Substitutions in a minibinder against ribosomal protein bS20

The target is small ribosomal subunit protein bS20 from unclassified Planctomycetota.

Target sequence: MPHTRSAKKRHRQNVRRRARNKPVKTHLKTRVKKFNAAIAAGDAEQAKKQQLLLQKSFDRAVGRRIIHRNQARRKKSAAGLKLNKLLRADAGT

Starting binder sequence: SRRERAIRRTLRALRDARGEGAVREAIWRSNRLYDDLLIAAGVDSMDMDELVDFALRILRENA

The predicted pose of the binder on its target:
Amino acid sequence: MPHTRSAKKRHRQNVRRRARNKPVKTHLKTRVKKFNAAIAAGDAEQAKKQQLLLQKSFDRAVGRRIIHRNQARRKKSAAGLKLNKLLRADAGT
Amino acid sequence: SRRERAIRRTLRALRDARGEGAVREAIWRSNRLYDDLLIAAGVDSMDMDELVDFALRILRENA
């Protein structure tokens, strides 16, 4: 049976954690957006640059325990697949 | 669902052994539990805070 003091402590900790992590999560979304824009533009050099920045940002967020490593793995893998598809299209003629 | 019932059994065993506060760490440490919760939630991706909230709802539900 939860104690009122314990529930209030857990709530405050959750509020502080969510507030600390929100700017980082926003930054990750921005990295994904910039990468996807480079892919849509067909700009292979910018897409390569943005992929490296995306990987660094996600790895750092995992190390800070802000996102789960499986979420980061899937986001990095999806970006890698998109970049490889772009690079093969550029090379394939 | 069968997956949701299996998750509930796992989370209730965890609660009984270590308390409800252990759920976040258990999801963090277990790639399988993390992925099983996403499948049960029906999404490809979910914020860790949201996934913990979802897991706690499963744990507390008596249906």

Every structure and binding effect described here is computed rather than measured.

1. Is E25W+W28E+M46Q+D53Q predicted to gain or lose affinity compared with the starting design? It is predicted to lose a great deal, so the starting design remains the running best. Binder E25 and D53 had formed salt bridges with target R65 and R18, binder W28 had rested against target R65, I67 and H68, and binder M46 had grazed target Q71. The mutant cannot be placed reliably. Losing two acids and a large aromatic ring from a basic surface is a plausible cause, but no single substitution can be blamed.

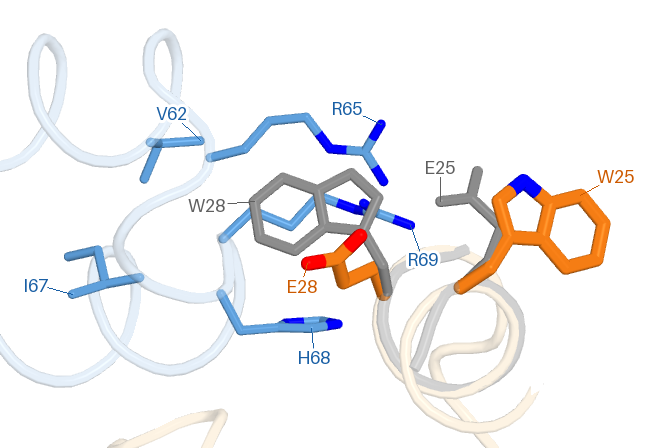
W28E and E25W are overlaid on the earlier pose near target R65, I67 and H68, with old side chains gray, new ones orange and target residues blue. Dashes in these pictures mark polar contacts in a single prediction; only those that persist from model to model count as bonds in the text.

2. If I order T10I+N31D+R57E, should I expect better or worse binding than from the running best? Better; predicted binding improves, and all three substitutions are carried forward. In the binder's third helix, D31 turns a hydrogen bond with target R69 into a salt bridge and stays against target N70. Binder positions 10 and 57 make no lasting contact before or after. Among other shifts, binder E20 gains a salt bridge to target R17, while binder W28 lets go of target H68. The added negative charge may suit this basic target, though the three effects cannot be separated.

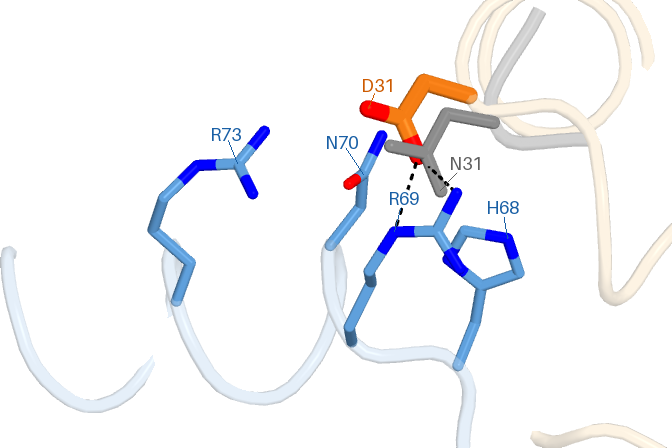
N31D is shown with target H68, R69, N70 and R73.

3. Would L38M+D47E+D49M likely compromise the binder's hold on the target? Yes, severely in the prediction, and the mutant is dropped. Binder D49, in the fourth helix, had paired with target R17 and K25, and the binder's loop residue D47 had also paired with that lysine. Binder L38 had only brushed target R74. No dependable bound structure emerges. Methionine cannot form salt bridges, and glutamate keeps its charge but reaches farther, so disruption of this acidic patch is a reasonable inference.

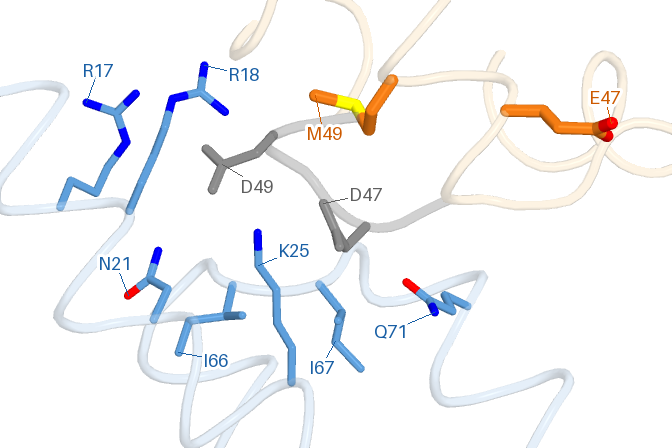
D49M and D47E are overlaid on the earlier pose near target R17, R18, N21 and K25.

4. Assume M46S is introduced. Is binding predicted to drop? Yes, it is predicted to drop, so M46 stays. Either side chain in this binder loop only grazes target Q71, but binder Y34 loses its packing against that glutamine. Methionine may help support the local shape, though its own contacts do not explain the loss.

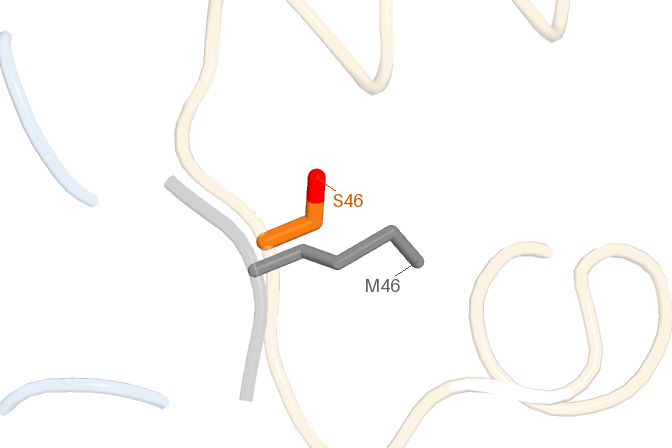
M46S is shown with no target residue close enough to draw.

5. Is L51K predicted to be harmful or helpful? Neither, apparently, and the running best is unchanged. In the binder's fourth helix, a leucine that skims target H68 becomes a lysine that hydrogen-bonds to target Q71. Binder D31 and Y34 also gain hydrogen bonds, but binder D35 loses its salt bridge to target R74. The gains and losses may cancel.

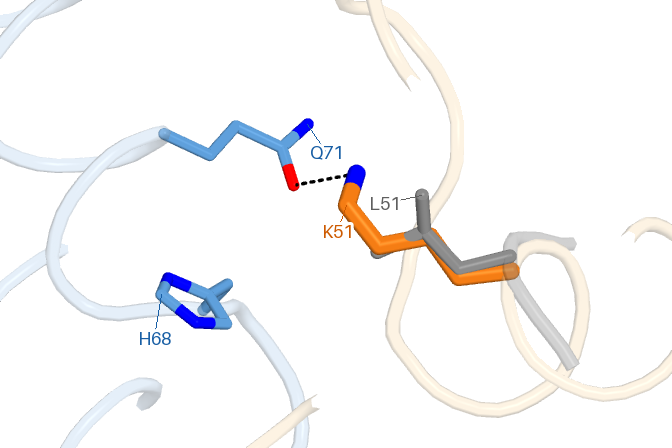
L51K is shown with target H68 and Q71.

6. Does E25N+S30A+Y34W+D53G gain or lose predicted affinity against the running best? It loses heavily and is discarded. The binder gives up the acids that paired with target R65 and R18. Its Y34, which lay against target H68, N70 and Q71, becomes bulkier, while its loop residue S30 had made only glancing contact. With no trustworthy placement for the mutant, lost charge and crowding are both possible causes.

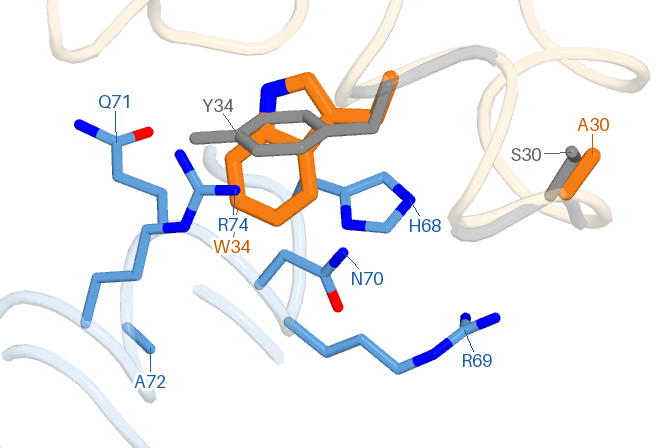
Y34W and S30A are overlaid on the earlier pose near target H68, R69, N70 and Q71.

7. I am considering E20S+L38E+S45W+D47W. Is it expected to bind better or worse than the running best? Far worse in the prediction, so it is set aside. Binder E20 had engaged target N14 and R17, and binder D47 had paired with target K25. Both acids disappear, and two tryptophans enter the binder loop facing target Q71 and K25, where they may not fit. A new acid near target R74 evidently cannot compensate, and the bound arrangement is uncertain.

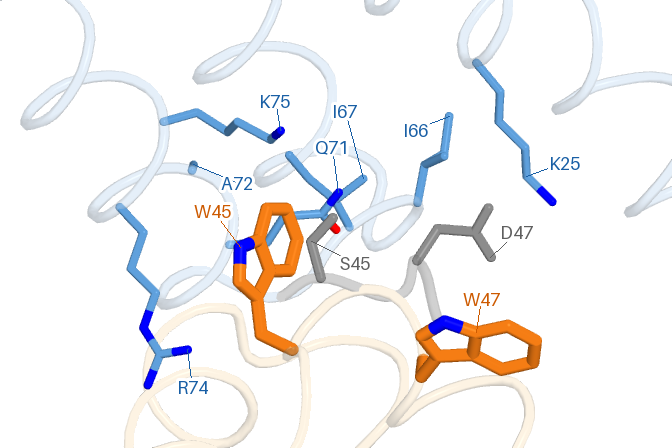
S45W and D47W are overlaid on the earlier pose near target K25, I66, I67 and Q71.

8. Would R29D+Y34S+S45Q+D47Q likely loosen the binder's hold? Yes, the modelled hold is far weaker, and nothing is kept. Serine cannot cover target H68, N70 and Q71 as the ring of binder Y34 did, and glutamine cannot reproduce the salt bridge from binder D47 to target K25. Binder R29 had skimmed target R69, and binder S45 had rested on target Q71. The lost ring and charge are likely suspects, but there is no reliable complex to check.

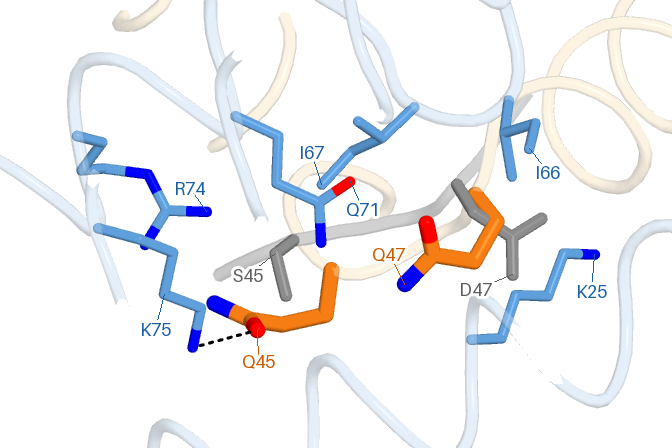
D47Q and S45Q are shown with target K25, I66, I67 and Q71.

9. Suppose W28N+Y34N+M46Q+L51S is introduced. Is binding predicted to drop? Yes, sharply, and the running best stands. Binder W28 had leaned on target V62 and R65, and binder Y34 on target H68, N70 and Q71, whereas binder M46 and L51 hardly reached the target. All four become polar residues, and no convincing complex results. Lost aromatic packing may be responsible, perhaps along with a less stable binder fold.

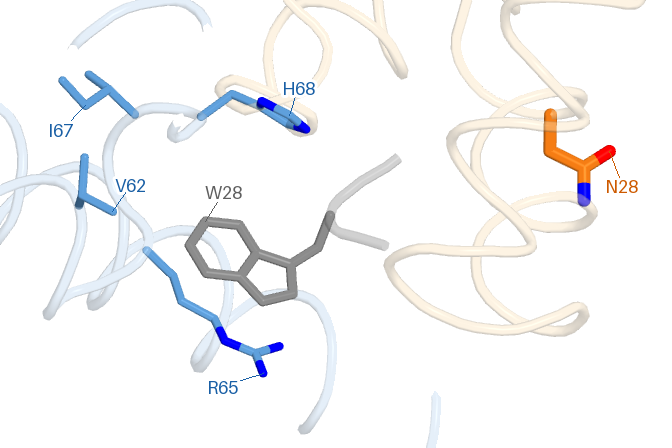
W28N is overlaid on the earlier pose near target V62, R65, I67 and H68.

10. Is D31R harmful or helpful to predicted binding? Helpful, apparently, and this mutant becomes the running best. The salt bridge to target R69 gives way to two positive charges close together, yet binder R31 now lies against that arginine as well as target N70. The longer side chain's packing may outweigh the repulsion, which suggests that this position does not need an acid.

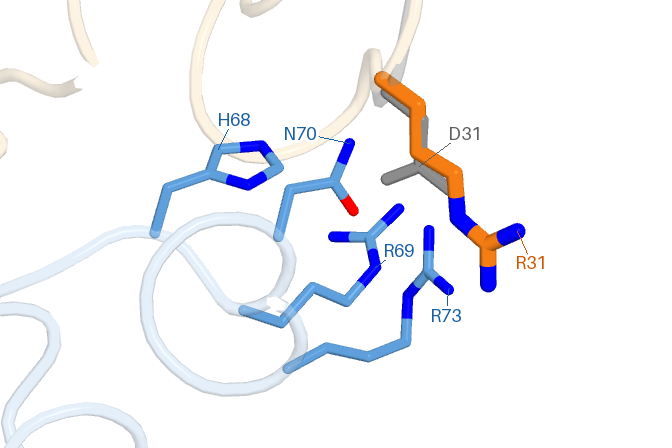
D31R is shown with target H68, R69, N70 and R73.

11. Does S45A gain or lose affinity compared with the running best? Neither; predicted affinity is conserved, and the mutant is not adopted. Serine and alanine in this binder loop both sit against target Q71, so the hydroxyl group seems dispensable.

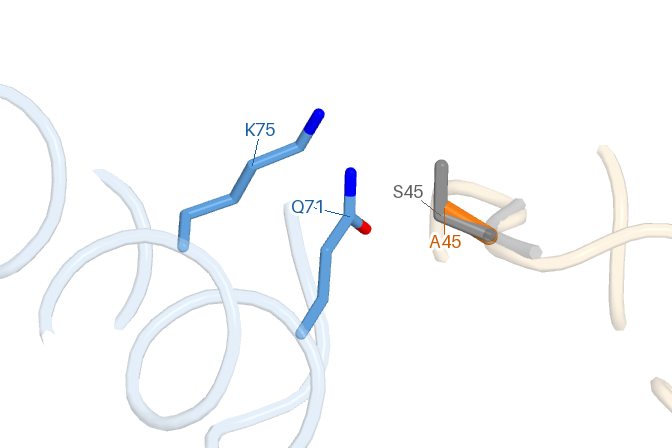
S45A is shown with target Q71 and K75.

12. If I order R12E, should I expect it to bind better or worse? Neither; predicted binding is about the same, and R12 stays. This position in the binder's first helix has no lasting target contact with either residue, which may be why reversing its charge matters little.

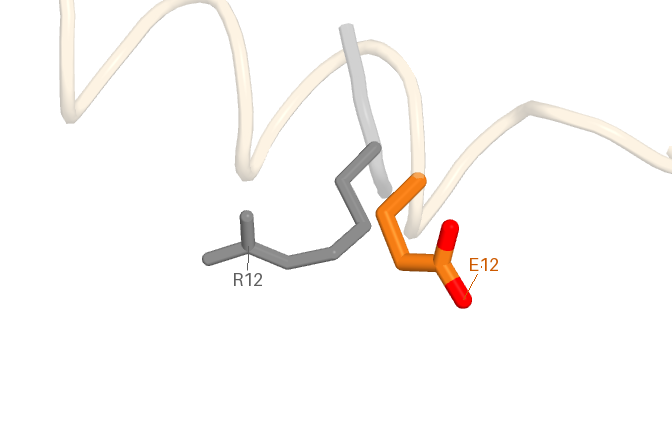
R12E is shown with no target residue near enough to draw.

13. Would S30N+R31D+S45A+L51A likely compromise the binder's hold? Unlikely; the hold is predicted to tighten, making this the running best. Binder D31 regains its salt bridge to target R69 and lies against target H68 and N70. Binder N30 makes only glancing contact, A45 stays on target Q71, and A51 loses leucine's faint touch on target H68. Binder D35 recovers a hydrogen bond to target N70, while binder Y34 leaves target Q71, so that contact seems optional. Since R31D undoes an earlier gain and S45A alone is neutral, S30N, L51A or the combination may be responsible, but the contacts do not settle it.

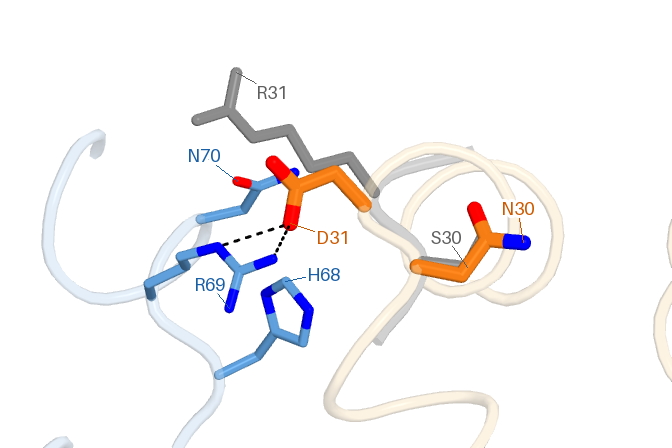
R31D and S30N are shown with target H68, R69 and N70.

14. Assume E20R+E25V+Y34A+M48L is introduced. Is binding predicted to fall? Yes, steeply, and the mutant is rejected. It removes the binder acids that paired with target R17 and R65, along with the ring that covered target H68 and N70. Binder M48 had nestled against target I66, I67 and H68, with a backbone hydrogen bond to I66, and branched leucine may fit there differently. The mutant has no dependable placement, and any of these changes could contribute.

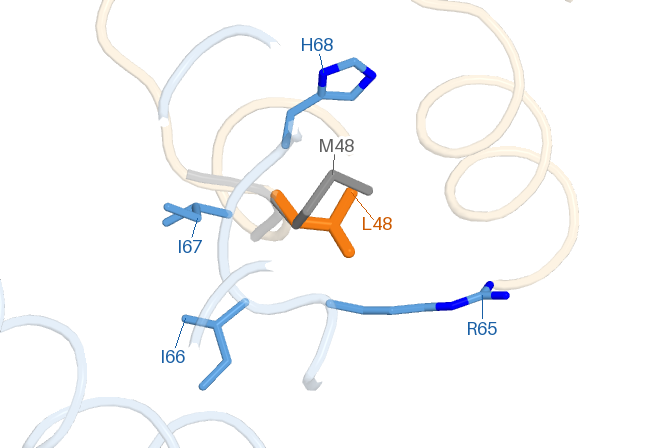
M48L is overlaid on the earlier pose near target R65, I66, I67 and H68.

15. Is D31N+L38H+D53G predicted to be harmful or helpful? Harmful, apparently, so the running best stays. Binder N31 keeps the packing on target H68 and N70 but trades the salt bridge with target R69 for a hydrogen bond. Binder H38, like leucine, only brushes target R74. Binder G53 loses the salt bridge to target R18, and glycine may also destabilize the fourth helix.

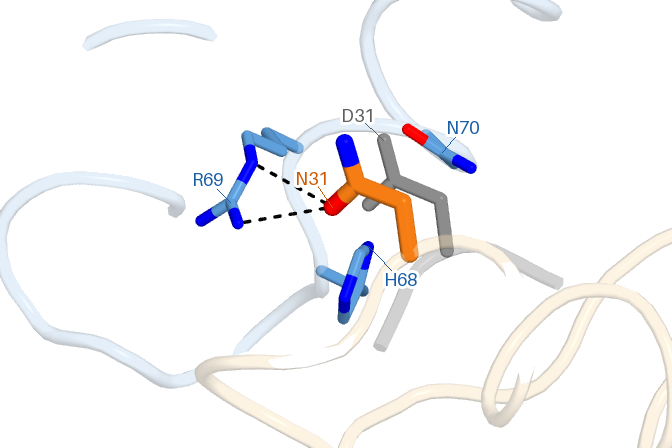
D31N is shown with target H68, R69 and N70.

16. Does D31N alone gain or lose affinity against the running best? Neither; computed affinity is conserved, and D31 is retained. Packing on target H68 and N70 persists, and a hydrogen bond to target R69 seems to serve as well as the salt bridge. This points to L38H, D53G or both as the source of the previous mutant's loss.

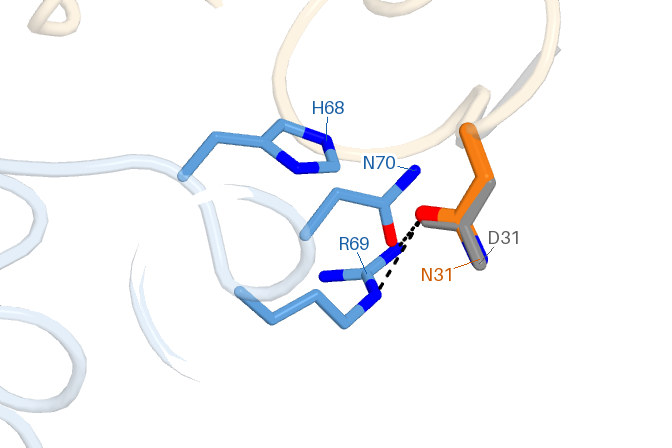
D31N is shown beside target H68, R69 and N70.

The overall best is mutant 13, which differs from the start by T10I+S30N+N31D+S45A+L51A+R57E. Its interface is modelled with confidence, and it is predicted to bind far better than the starting design.

Final binder sequence: SRRERAIRRILRALRDARGEGAVREAIWRNDRLYDDLLIAAGVDAMDMDEAVDFALEILRENA

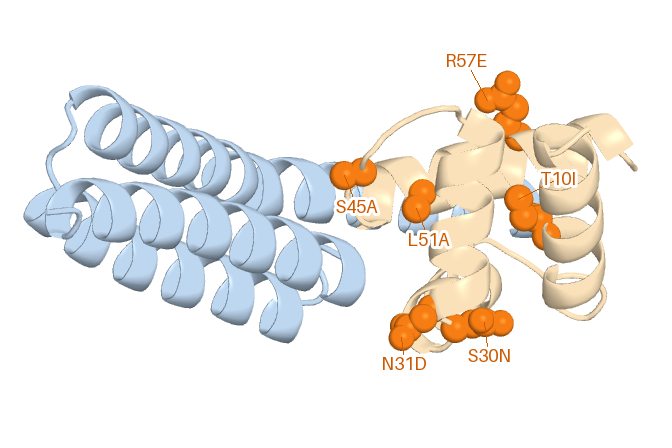
The whole final complex shows the target in pale blue and the binder in pale orange, with side chains that differ from the start as orange spheres.

The predictions favor a binder that meets this target's positive charges with acids. Binder E20 pairs with target R17, E25 with target R65, D35 with target R74, D47 with target K25, D49 with target R17 and K25, and D53 with target R18. They also favor aromatic rings at binder W28 and Y34 and a hydrophobic side chain at M48, which together cover target V62, the R65 to H68 loop and N70. Support for these roles comes from modelled contacts and combined substitutions, so their individual weights are uncertain.

Binder position 31 appears to need contact with target R69 and N70 more than a particular charge, since asparagine matches aspartate and arginine beats it in one background. Serine or alanine suits binder position 45, and methionine is preferred to serine at 46. The predictions disfavor stripping the interface acids, crowding the binder loop at 45 and 47, or replacing the two aromatic residues: every mutant with a large predicted loss alters at least one of binder W28, Y34 and D47.